The target is a bacterial methylated-DNA--[protein]-cysteine S-methyltransferase, an enzyme that repairs DNA by transferring a methyl group from a damaged base to one of its own cysteines. The site spans strands, helices and loops, and mixes hydrophobic patches with charged side chains.

Target sequence: MLSNKIIRKTPFGPVCIIWSVSKDHPRIIQIMLSRPGLSAENRVSQLFPESKISSCAEIDHVASSIRAYLEGEDITFHLNLVDLSPFSRFQQSVLRAQHAIPRGKVSTYGLIAVHVGAPGGARAVGNVMATNPYPLIIPCHRTVLSDCRLGGFQSGITMKKALLTHEGVMFDQNGRVVCRQLHYD

Starting binder sequence: MNEFDDLLTPEQLKKVKEAYYKKYDRLRSKFLKENPEDSKENRAELKEIMASFKLQYRYFKRDLAE

The predicted pose of the binder on its target:
Amino acid sequence: MLSNKIIRKTPFGPVCIIWSVSKDHPRIIQIMLSRPGLSAENRVSQLFPESKISSCAEIDHVASSIRAYLEGEDITFHLNLVDLSPFSRFQQSVLRAQHAIPRGKVSTYGLIAVHVGAPGGARAVGNVMATNPYPLIIPCHRTVLSDCRLGGFQSGITMKKALLTHEGVMFDQNGRVVCRQLHYD
Amino acid sequence: MNEFDDLLTPEQLKKVKEAYYKKYDRLRSKFLKENPEDSKENRAELKEIMASFKLQYRYFKRDLAE
Repeated sequence: MLSNKIIRKTPFGPVCIIWSVSKDHPRIIQIMLSRPGLSAENRVSQLFPESKISSCAEIDHVASSIRAYLEGEDITFHLNLVDLSPFSRFQQSVLRAQHAIPRGKVSTYGLIAVHVGAPGGARAVGNVMATNPYPLIIPCHRTVLSDCRLGGFQSGITMKKALLTHEGVMFDQNGRVVCRQLHYD
Repeated sequence: MNEFDDLLTPEQLKKVKEAYYKKYDRLRSKFLKENPEDSKENRAELKEIMASFKLQYRYFKRDLAE
């Protein structure tokens, strides 16, 4: 499968955007974050070995927005370059509900499950978030466990905490998110 | 795996499935060889790699059907 990539250095290591043209429009296939001991460049080389370094104005703008966001700027990400059609209806509803969680707010896997019409589906929501191909654009770092512990994150819990802290989210002495109102509650 | 299957000819679907399973096995085997420890971190990374590959396959089937 032929795809394009760009690489952008950020305070959290390199970020790679894998993209292609579909019906004369750019489409983001996946965003790859770095984590301690594993650069996004190495992950891309393994998963997308035939991808070519290439960019266009729309993809450059998203990459610049990701870098600016990770540098602390207040950035709003839109879904205009994200194509959710390969996902099931449930997955799409979860990803859209996640995208709608504002900066500085968090929700829980259970609250998202109720919101999308699947009460009791917290584990299934968690699975969608664990393999979210569009981190940051779809801010899976803004979802926590029912007792407000962070839970997991694709690029590690340290980055999840750093992202939430930069968004103004506070933590108590036990490492739980301090939040007066959970989103979707 | 069956998303978009109805939009492909039987010959296209067979060819796409053969390529998918061949690459799937190669990626999984390579990761396990390079990361032989059974750790929470390695299981999570393998899960992410294989999910990303599955998504690529779904995009490929959709693009081929169009």

The 66-residue minibinder meets the target mainly through its second helix. All structures and outcomes here come from computation, not from experiment. Each candidate is made from, and compared with, the best design so far, called the template.

## Candidate 1: Gln56Trp

Binder Gln56, in the second helix, lies against target Met1 and Phe48 and hydrogen-bonds to the backbone of Leu47. With tryptophan here, predicted binding is weaker. No reliable pose emerges, possibly because the indole is too bulky for this space. The template keeps Gln56.

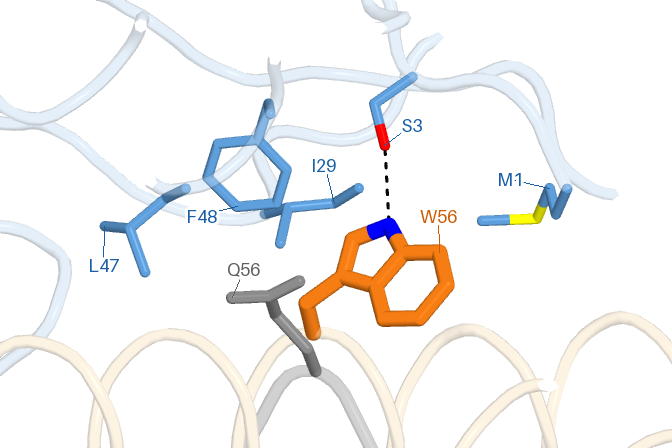
Gln56Trp beside target Met1, Leu47 and Phe48, with the old side chain gray, the new one orange and target residues blue. In every panel, a dashed line is a polar contact in that particular model; the text follows the consensus of the predictions, so the two can differ.

## Candidate 2: Glu45Lys

This replacement reverses the charge of binder Glu45, which forms salt bridges from the second helix to target Arg35 and Arg43 and touches Leu38. Predicted affinity decreases, and the binder cannot be placed with confidence. Lysine probably turns attraction to the arginines into repulsion, and Glu45 stays.

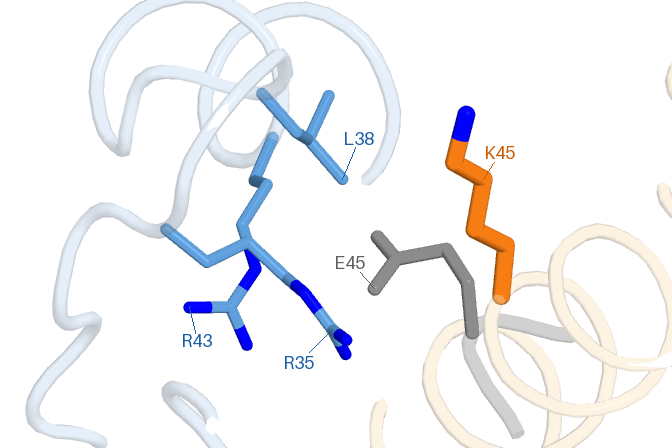
Glu45Lys with target Arg35, Leu38 and Arg43.

## Candidate 3: Lys30Thr and Glu45Ile

Threonine replaces binder Lys30, which grazes target Gln46 from the first helix, while isoleucine replaces the arginine-paired Glu45. The candidate is a poorer predicted binder and is set aside. Its pose is uncertain. Losing the salt bridges would fit both results at position 45, although Lys30Thr may contribute.

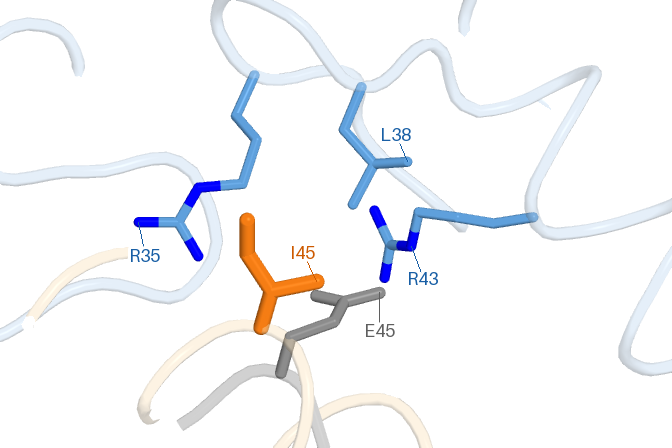
Glu45Ile with target Arg35, Leu38 and Arg43.

## Candidate 4: Lys23Asn and Lys47Phe

Binder Lys23, in the first helix, has no consistent partner, whereas Lys47, in the second, rests on target Thr131. Changing them to asparagine and phenylalanine is expected to reduce affinity, so both lysines remain. There is no dependable model of the complex to show why, or which replacement is responsible.

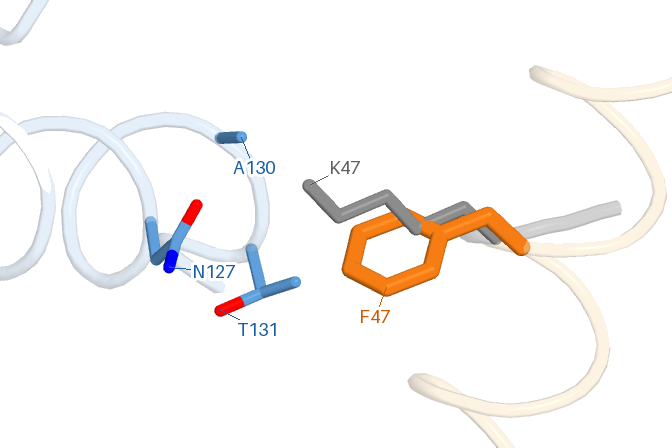
Lys47Phe near target Asn127, Ala130 and Thr131.

## Candidate 5: Glu3Lys

Glu3, in the binder's opening loop, only brushes target Pro86. Predicted binding is stronger with lysine. Lys3 lies along target Pro86 and Phe87 and hydrogen-bonds to the Phe87 backbone, suggesting that a long chain ending in a hydrogen-bond donor suits this loop. Elsewhere, binder Leu55 gains contact with target Pro86, while binder Gln56 loses its hydrogen bond and Tyr59 leaves target Ile29. Lys3 joins the template.

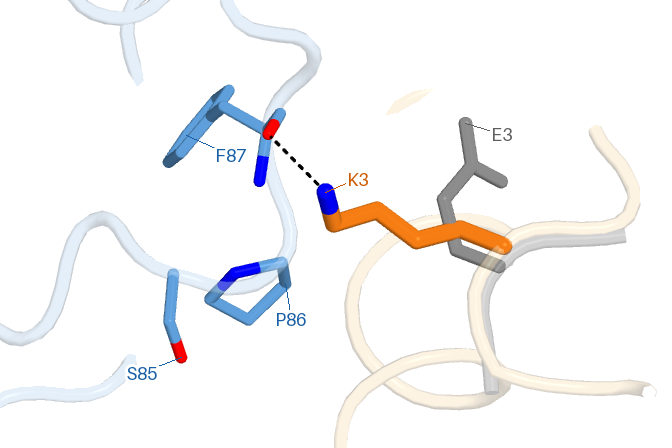
Glu3Lys beside target Ser85, Pro86 and Phe87.

## Candidate 6: Phe31Asp and Ile49Val

Aspartate replaces binder Phe31, a first-helix residue in faint contact with target Gln46, and valine replaces binder Ile49, which meets target Leu47 from the second helix. Predicted affinity decreases sharply, and neither is kept. No convincing pose is found. Valine may reach Leu47 less well, or aspartate may disturb the binder's own packing, but the effects cannot be separated.

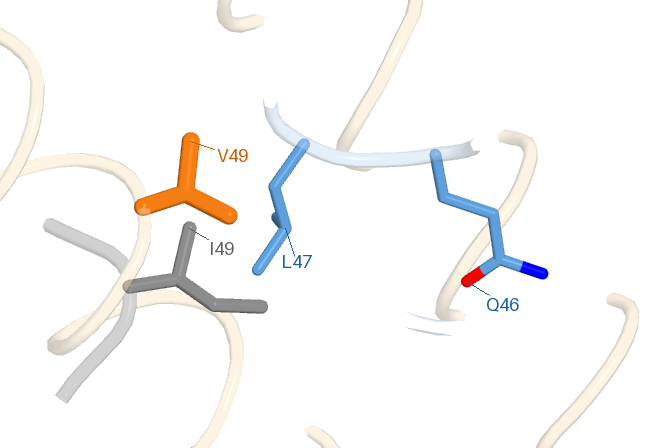
Ile49Val next to target Gln46 and Leu47.

## Candidate 7: Leu55Tyr

Leu55, in the binder's second helix, nestles among target Pro86, Phe87 and Pro133. Tyrosine makes this a much poorer predicted binder, with no trustworthy placement on the target. The hydrophobic patch probably cannot accommodate a longer, rigid side chain with a polar tip. Leu55 stays.

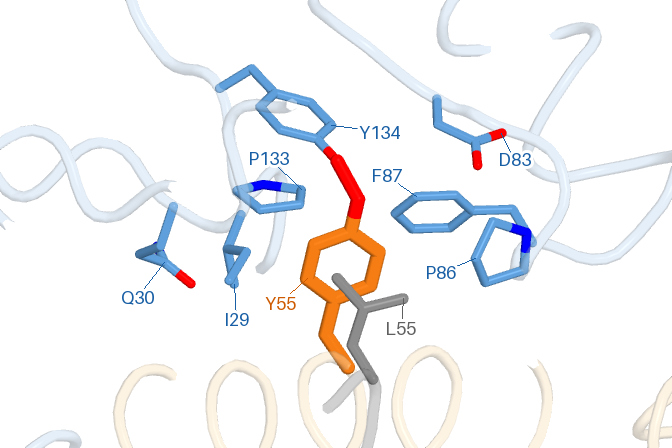
Leu55Tyr among target Pro86, Phe87, Pro133 and Tyr134.

## Candidate 8: Arg62Lys

Late in the second helix, binder Arg62 forms a salt bridge with target Asp83 and a hydrogen bond with Ser85. Replacement with lysine is expected to enhance affinity. Lys62 keeps both interactions, and other contacts return: binder Leu27 with target Gln46, binder Tyr59 with target Ile29, and the hydrogen bond from binder Gln56. The smaller charged group may let the helix settle more closely. Lys62 is carried forward.

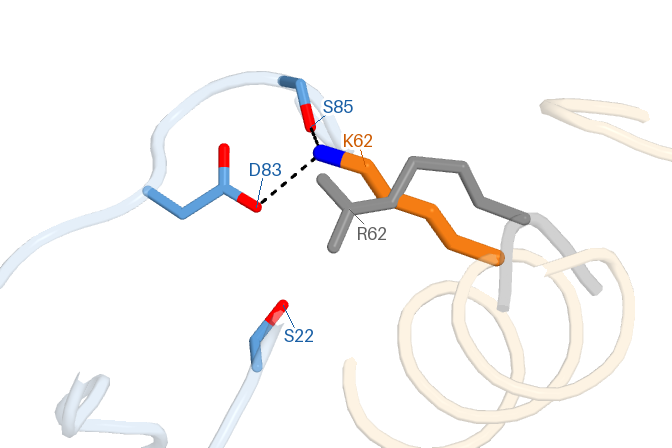
Arg62Lys with target Ser22, Asp83 and Ser85.

## Candidate 9: Glu48Phe

Phenylalanine replaces binder Glu48, a second-helix residue that pairs with the charge of target Arg43 and touches Gln154. Predicted affinity increases. The ring gives up the salt bridge but still contacts both residues and also reaches target Met32. Covering this methionine and the arginine's side chain seems to be worth more than the charge pair. The template takes Phe48.

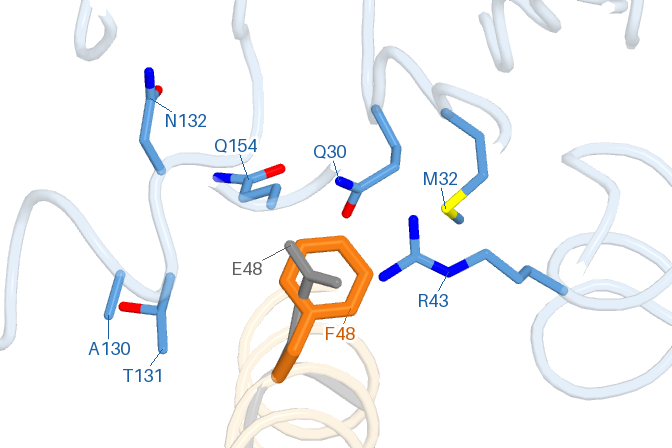
Glu48Phe among target Met32, Arg43 and Gln154.

## Candidate 10: Phe60Thr

Binder Phe60 leans on target Met1 from the second helix. The threonine variant is a better predicted binder and becomes the template. Thr60 hardly reaches Met1 and no new interaction appears, so the contacts do not explain the gain.

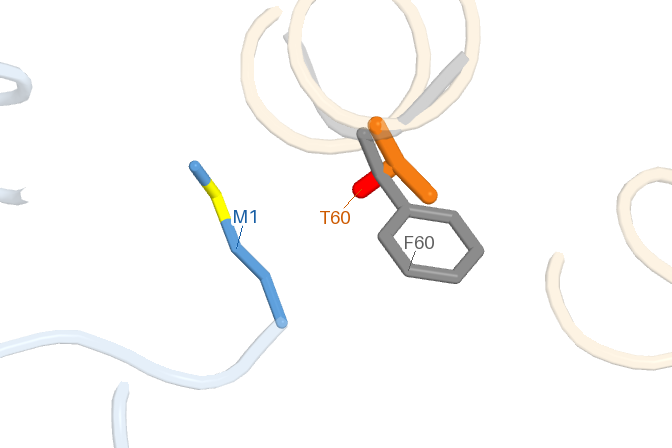
Phe60Thr beside target Met1.

## Candidate 11: Lys62Gln and Glu66Asp

Glutamine replaces binder Lys62, the partner of target Asp83 and Ser85, and aspartate replaces the terminal Glu66, which touches target Lys23. Predicted binding is weaker, leaving the template unchanged. Asp66 still touches that lysine, and Gln62 hydrogen-bonds to both partners but cannot form a salt bridge. Binder Lys3, Phe4 and Leu55 lose contacts around target Pro86, although binder Lys47 gains one with target Asn127. The missing charge is a plausible cause, but it is not tested alone.

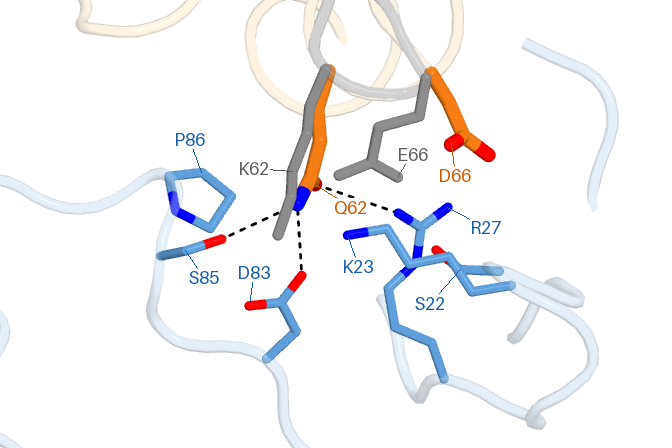
Lys62Gln and Glu66Asp with target Lys23, Asp83 and Ser85.

## Candidate 12: Tyr59Ala

Tyr59, in the binder's second helix, contacts target Met1, Arg27, Ile29, Asp83 and Pro86, and hydrogen-bonds to Tyr134 and the Asp83 backbone. Trimming it to alanine is expected to reduce affinity. Ala59 reaches only Pro86, and nearby binder Gln56 loses its Met1 contact and hydrogen bond. A methyl group probably leaves too much of this surface uncovered, and the replacement is dropped.

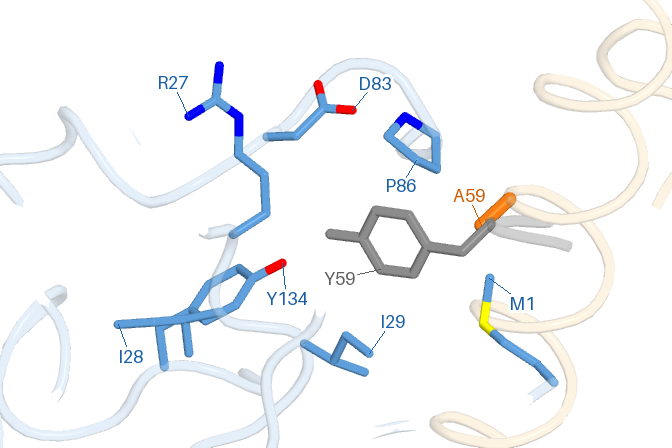
Tyr59Ala among target Met1, Arg27, Ile29, Asp83, Pro86 and Tyr134.

## Candidate 13: Phe53Val and Tyr59Ile

Here isoleucine replaces the same widely connected Tyr59, and valine replaces binder Phe53, which skims target Leu47 from the second helix. Predicted binding is stronger, and both enter the template. Val53 remains peripheral, while Ile59 covers target Met1, Ile29 and Pro86 without tyrosine's hydrogen bonds. Binder Lys23 gains a hydrogen bond to the target Leu47 backbone, though binder Phe4 and Leu55 part from target Ser85 and Pro86, respectively. Together with the alanine result, this suggests that hydrophobic bulk matters at position 59, but the gain belongs to the pair.

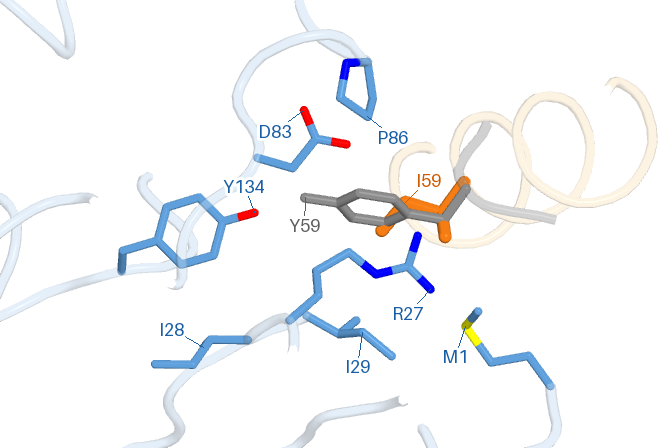
Tyr59Ile among target Met1, Ile29, Pro86 and Tyr134.

## Candidate 14: Ser52Met

Binder Ser52, midway along the second helix, hydrogen-bonds to target Gln30 and touches Leu47. With methionine, predicted affinity is essentially unchanged. Met52 spreads over target Gln30, Leu47, Thr131 and Pro133, but the hydrogen bond disappears and binder Ile49 loses contact with Leu47. The gains and losses may cancel, and Ser52 stays.

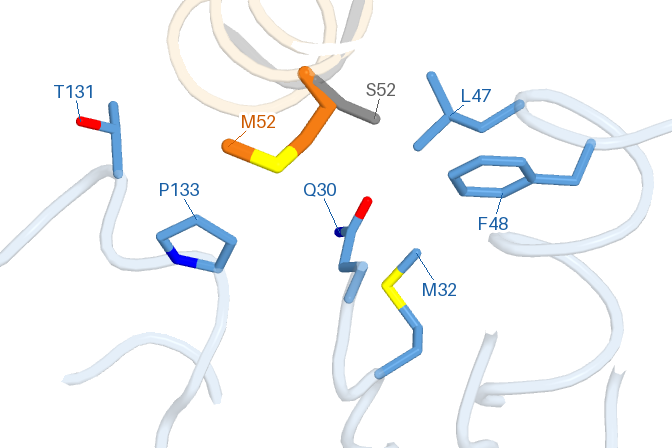
Ser52Met with target Gln30, Leu47, Thr131 and Pro133.

## Candidate 15: Gln56Ile

Isoleucine replaces binder Gln56, which still touches target Met1 and Phe48 and bonds to the Leu47 backbone. Predicted binding is about the same, so the template stands. Ile56 retains the packing without the hydrogen bond, and target Leu47 gains packing from binder Lys23 while losing it from Ile49. The bond thus looks dispensable, which points to size as tryptophan's likely problem.

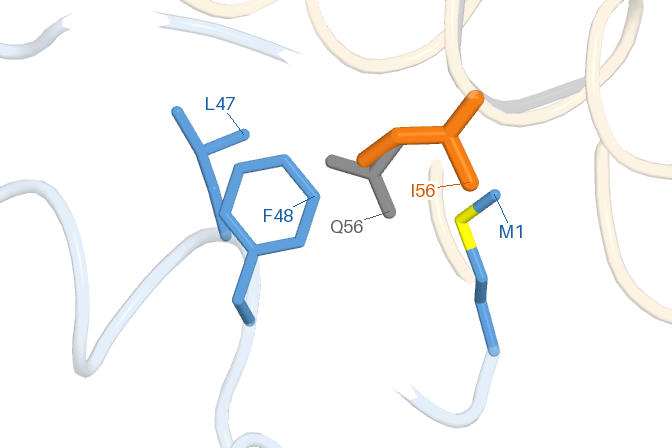
Gln56Ile beside target Met1, Leu47 and Phe48.

## Candidate 16: Phe4Gln and Ser52Trp

Glutamine replaces binder Phe4, a loop residue resting on target Pro86, and tryptophan replaces Ser52, the partner of target Gln30 and Leu47. Predicted binding is far weaker, and neither is retained. Gln4 makes no lasting contact, and Trp52 meets target Leu47 and Phe48 but not Gln30. Contacts shift widely, with binder Lys47 leaving target Thr131 and binder Gln56 leaving target Met1. The indole may push the helix out of place, though the loss of Phe4 could also matter.

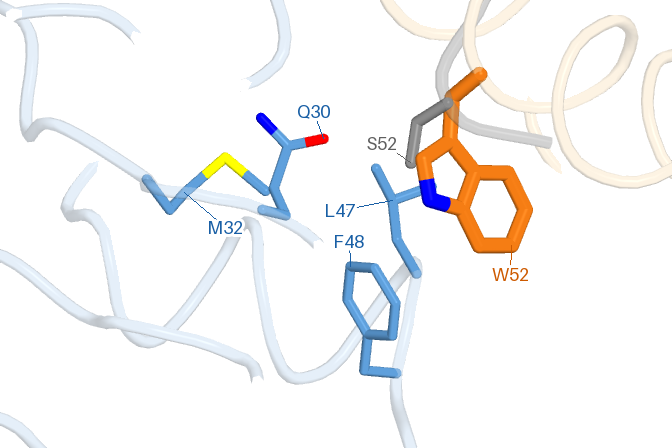
Ser52Trp with target Gln30, Met32, Leu47 and Phe48.

## The best design

Candidate 13 ranks highest and is a far better predicted binder than the start, with a confidently modelled interface. It carries Glu3Lys, Glu48Phe, Phe53Val, Tyr59Ile, Phe60Thr and Arg62Lys.

Final sequence: MNKFDDLLTPEQLKKVKEAYYKKYDRLRSKFLKENPEDSKENRAELKFIMASVKLQYRITKKDLAE

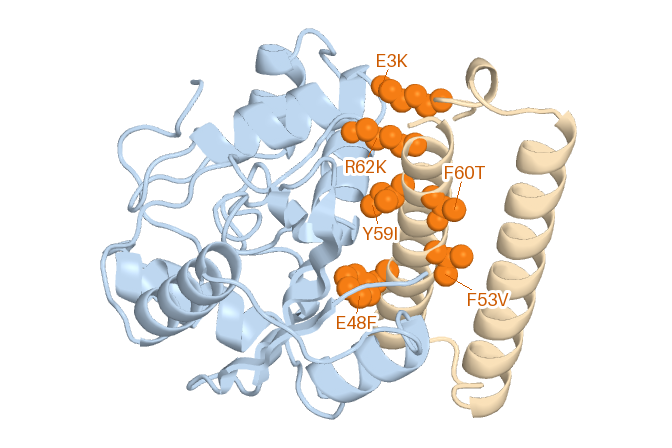
The final complex, with the target pale blue, the binder pale orange and side chains that differ from the start as orange spheres.

## What the target wants

The predictions favor a helix with a closely fitted hydrophobic face: binder Phe48 against target Met32 and Arg43, Ile49 on target Leu47, Leu55 on target Phe87 and Pro133, and a substantial side chain such as Ile59 over target Met1, Ile29 and Pro86. Around this face they favor complementary charges, with an acid at binder position 45 for target Arg35 and Arg43 and a lysine at 62 for target Asp83. In the binder's opening loop, Lys3 bonds to the target backbone while Phe4 covers target Pro86.

Binder position 52 accepts serine or methionine, 56 accepts glutamine or isoleucine, and neither 53 nor 60 needs a ring. The predictions argue against lysine at 45, tyrosine at 55, tryptophan at 56 and alanine at 59. Isoleucine at 45, phenylalanine at 47, valine at 49, tryptophan at 52 and glutamine at 62 also look unfavorable, though each appears only alongside another replacement.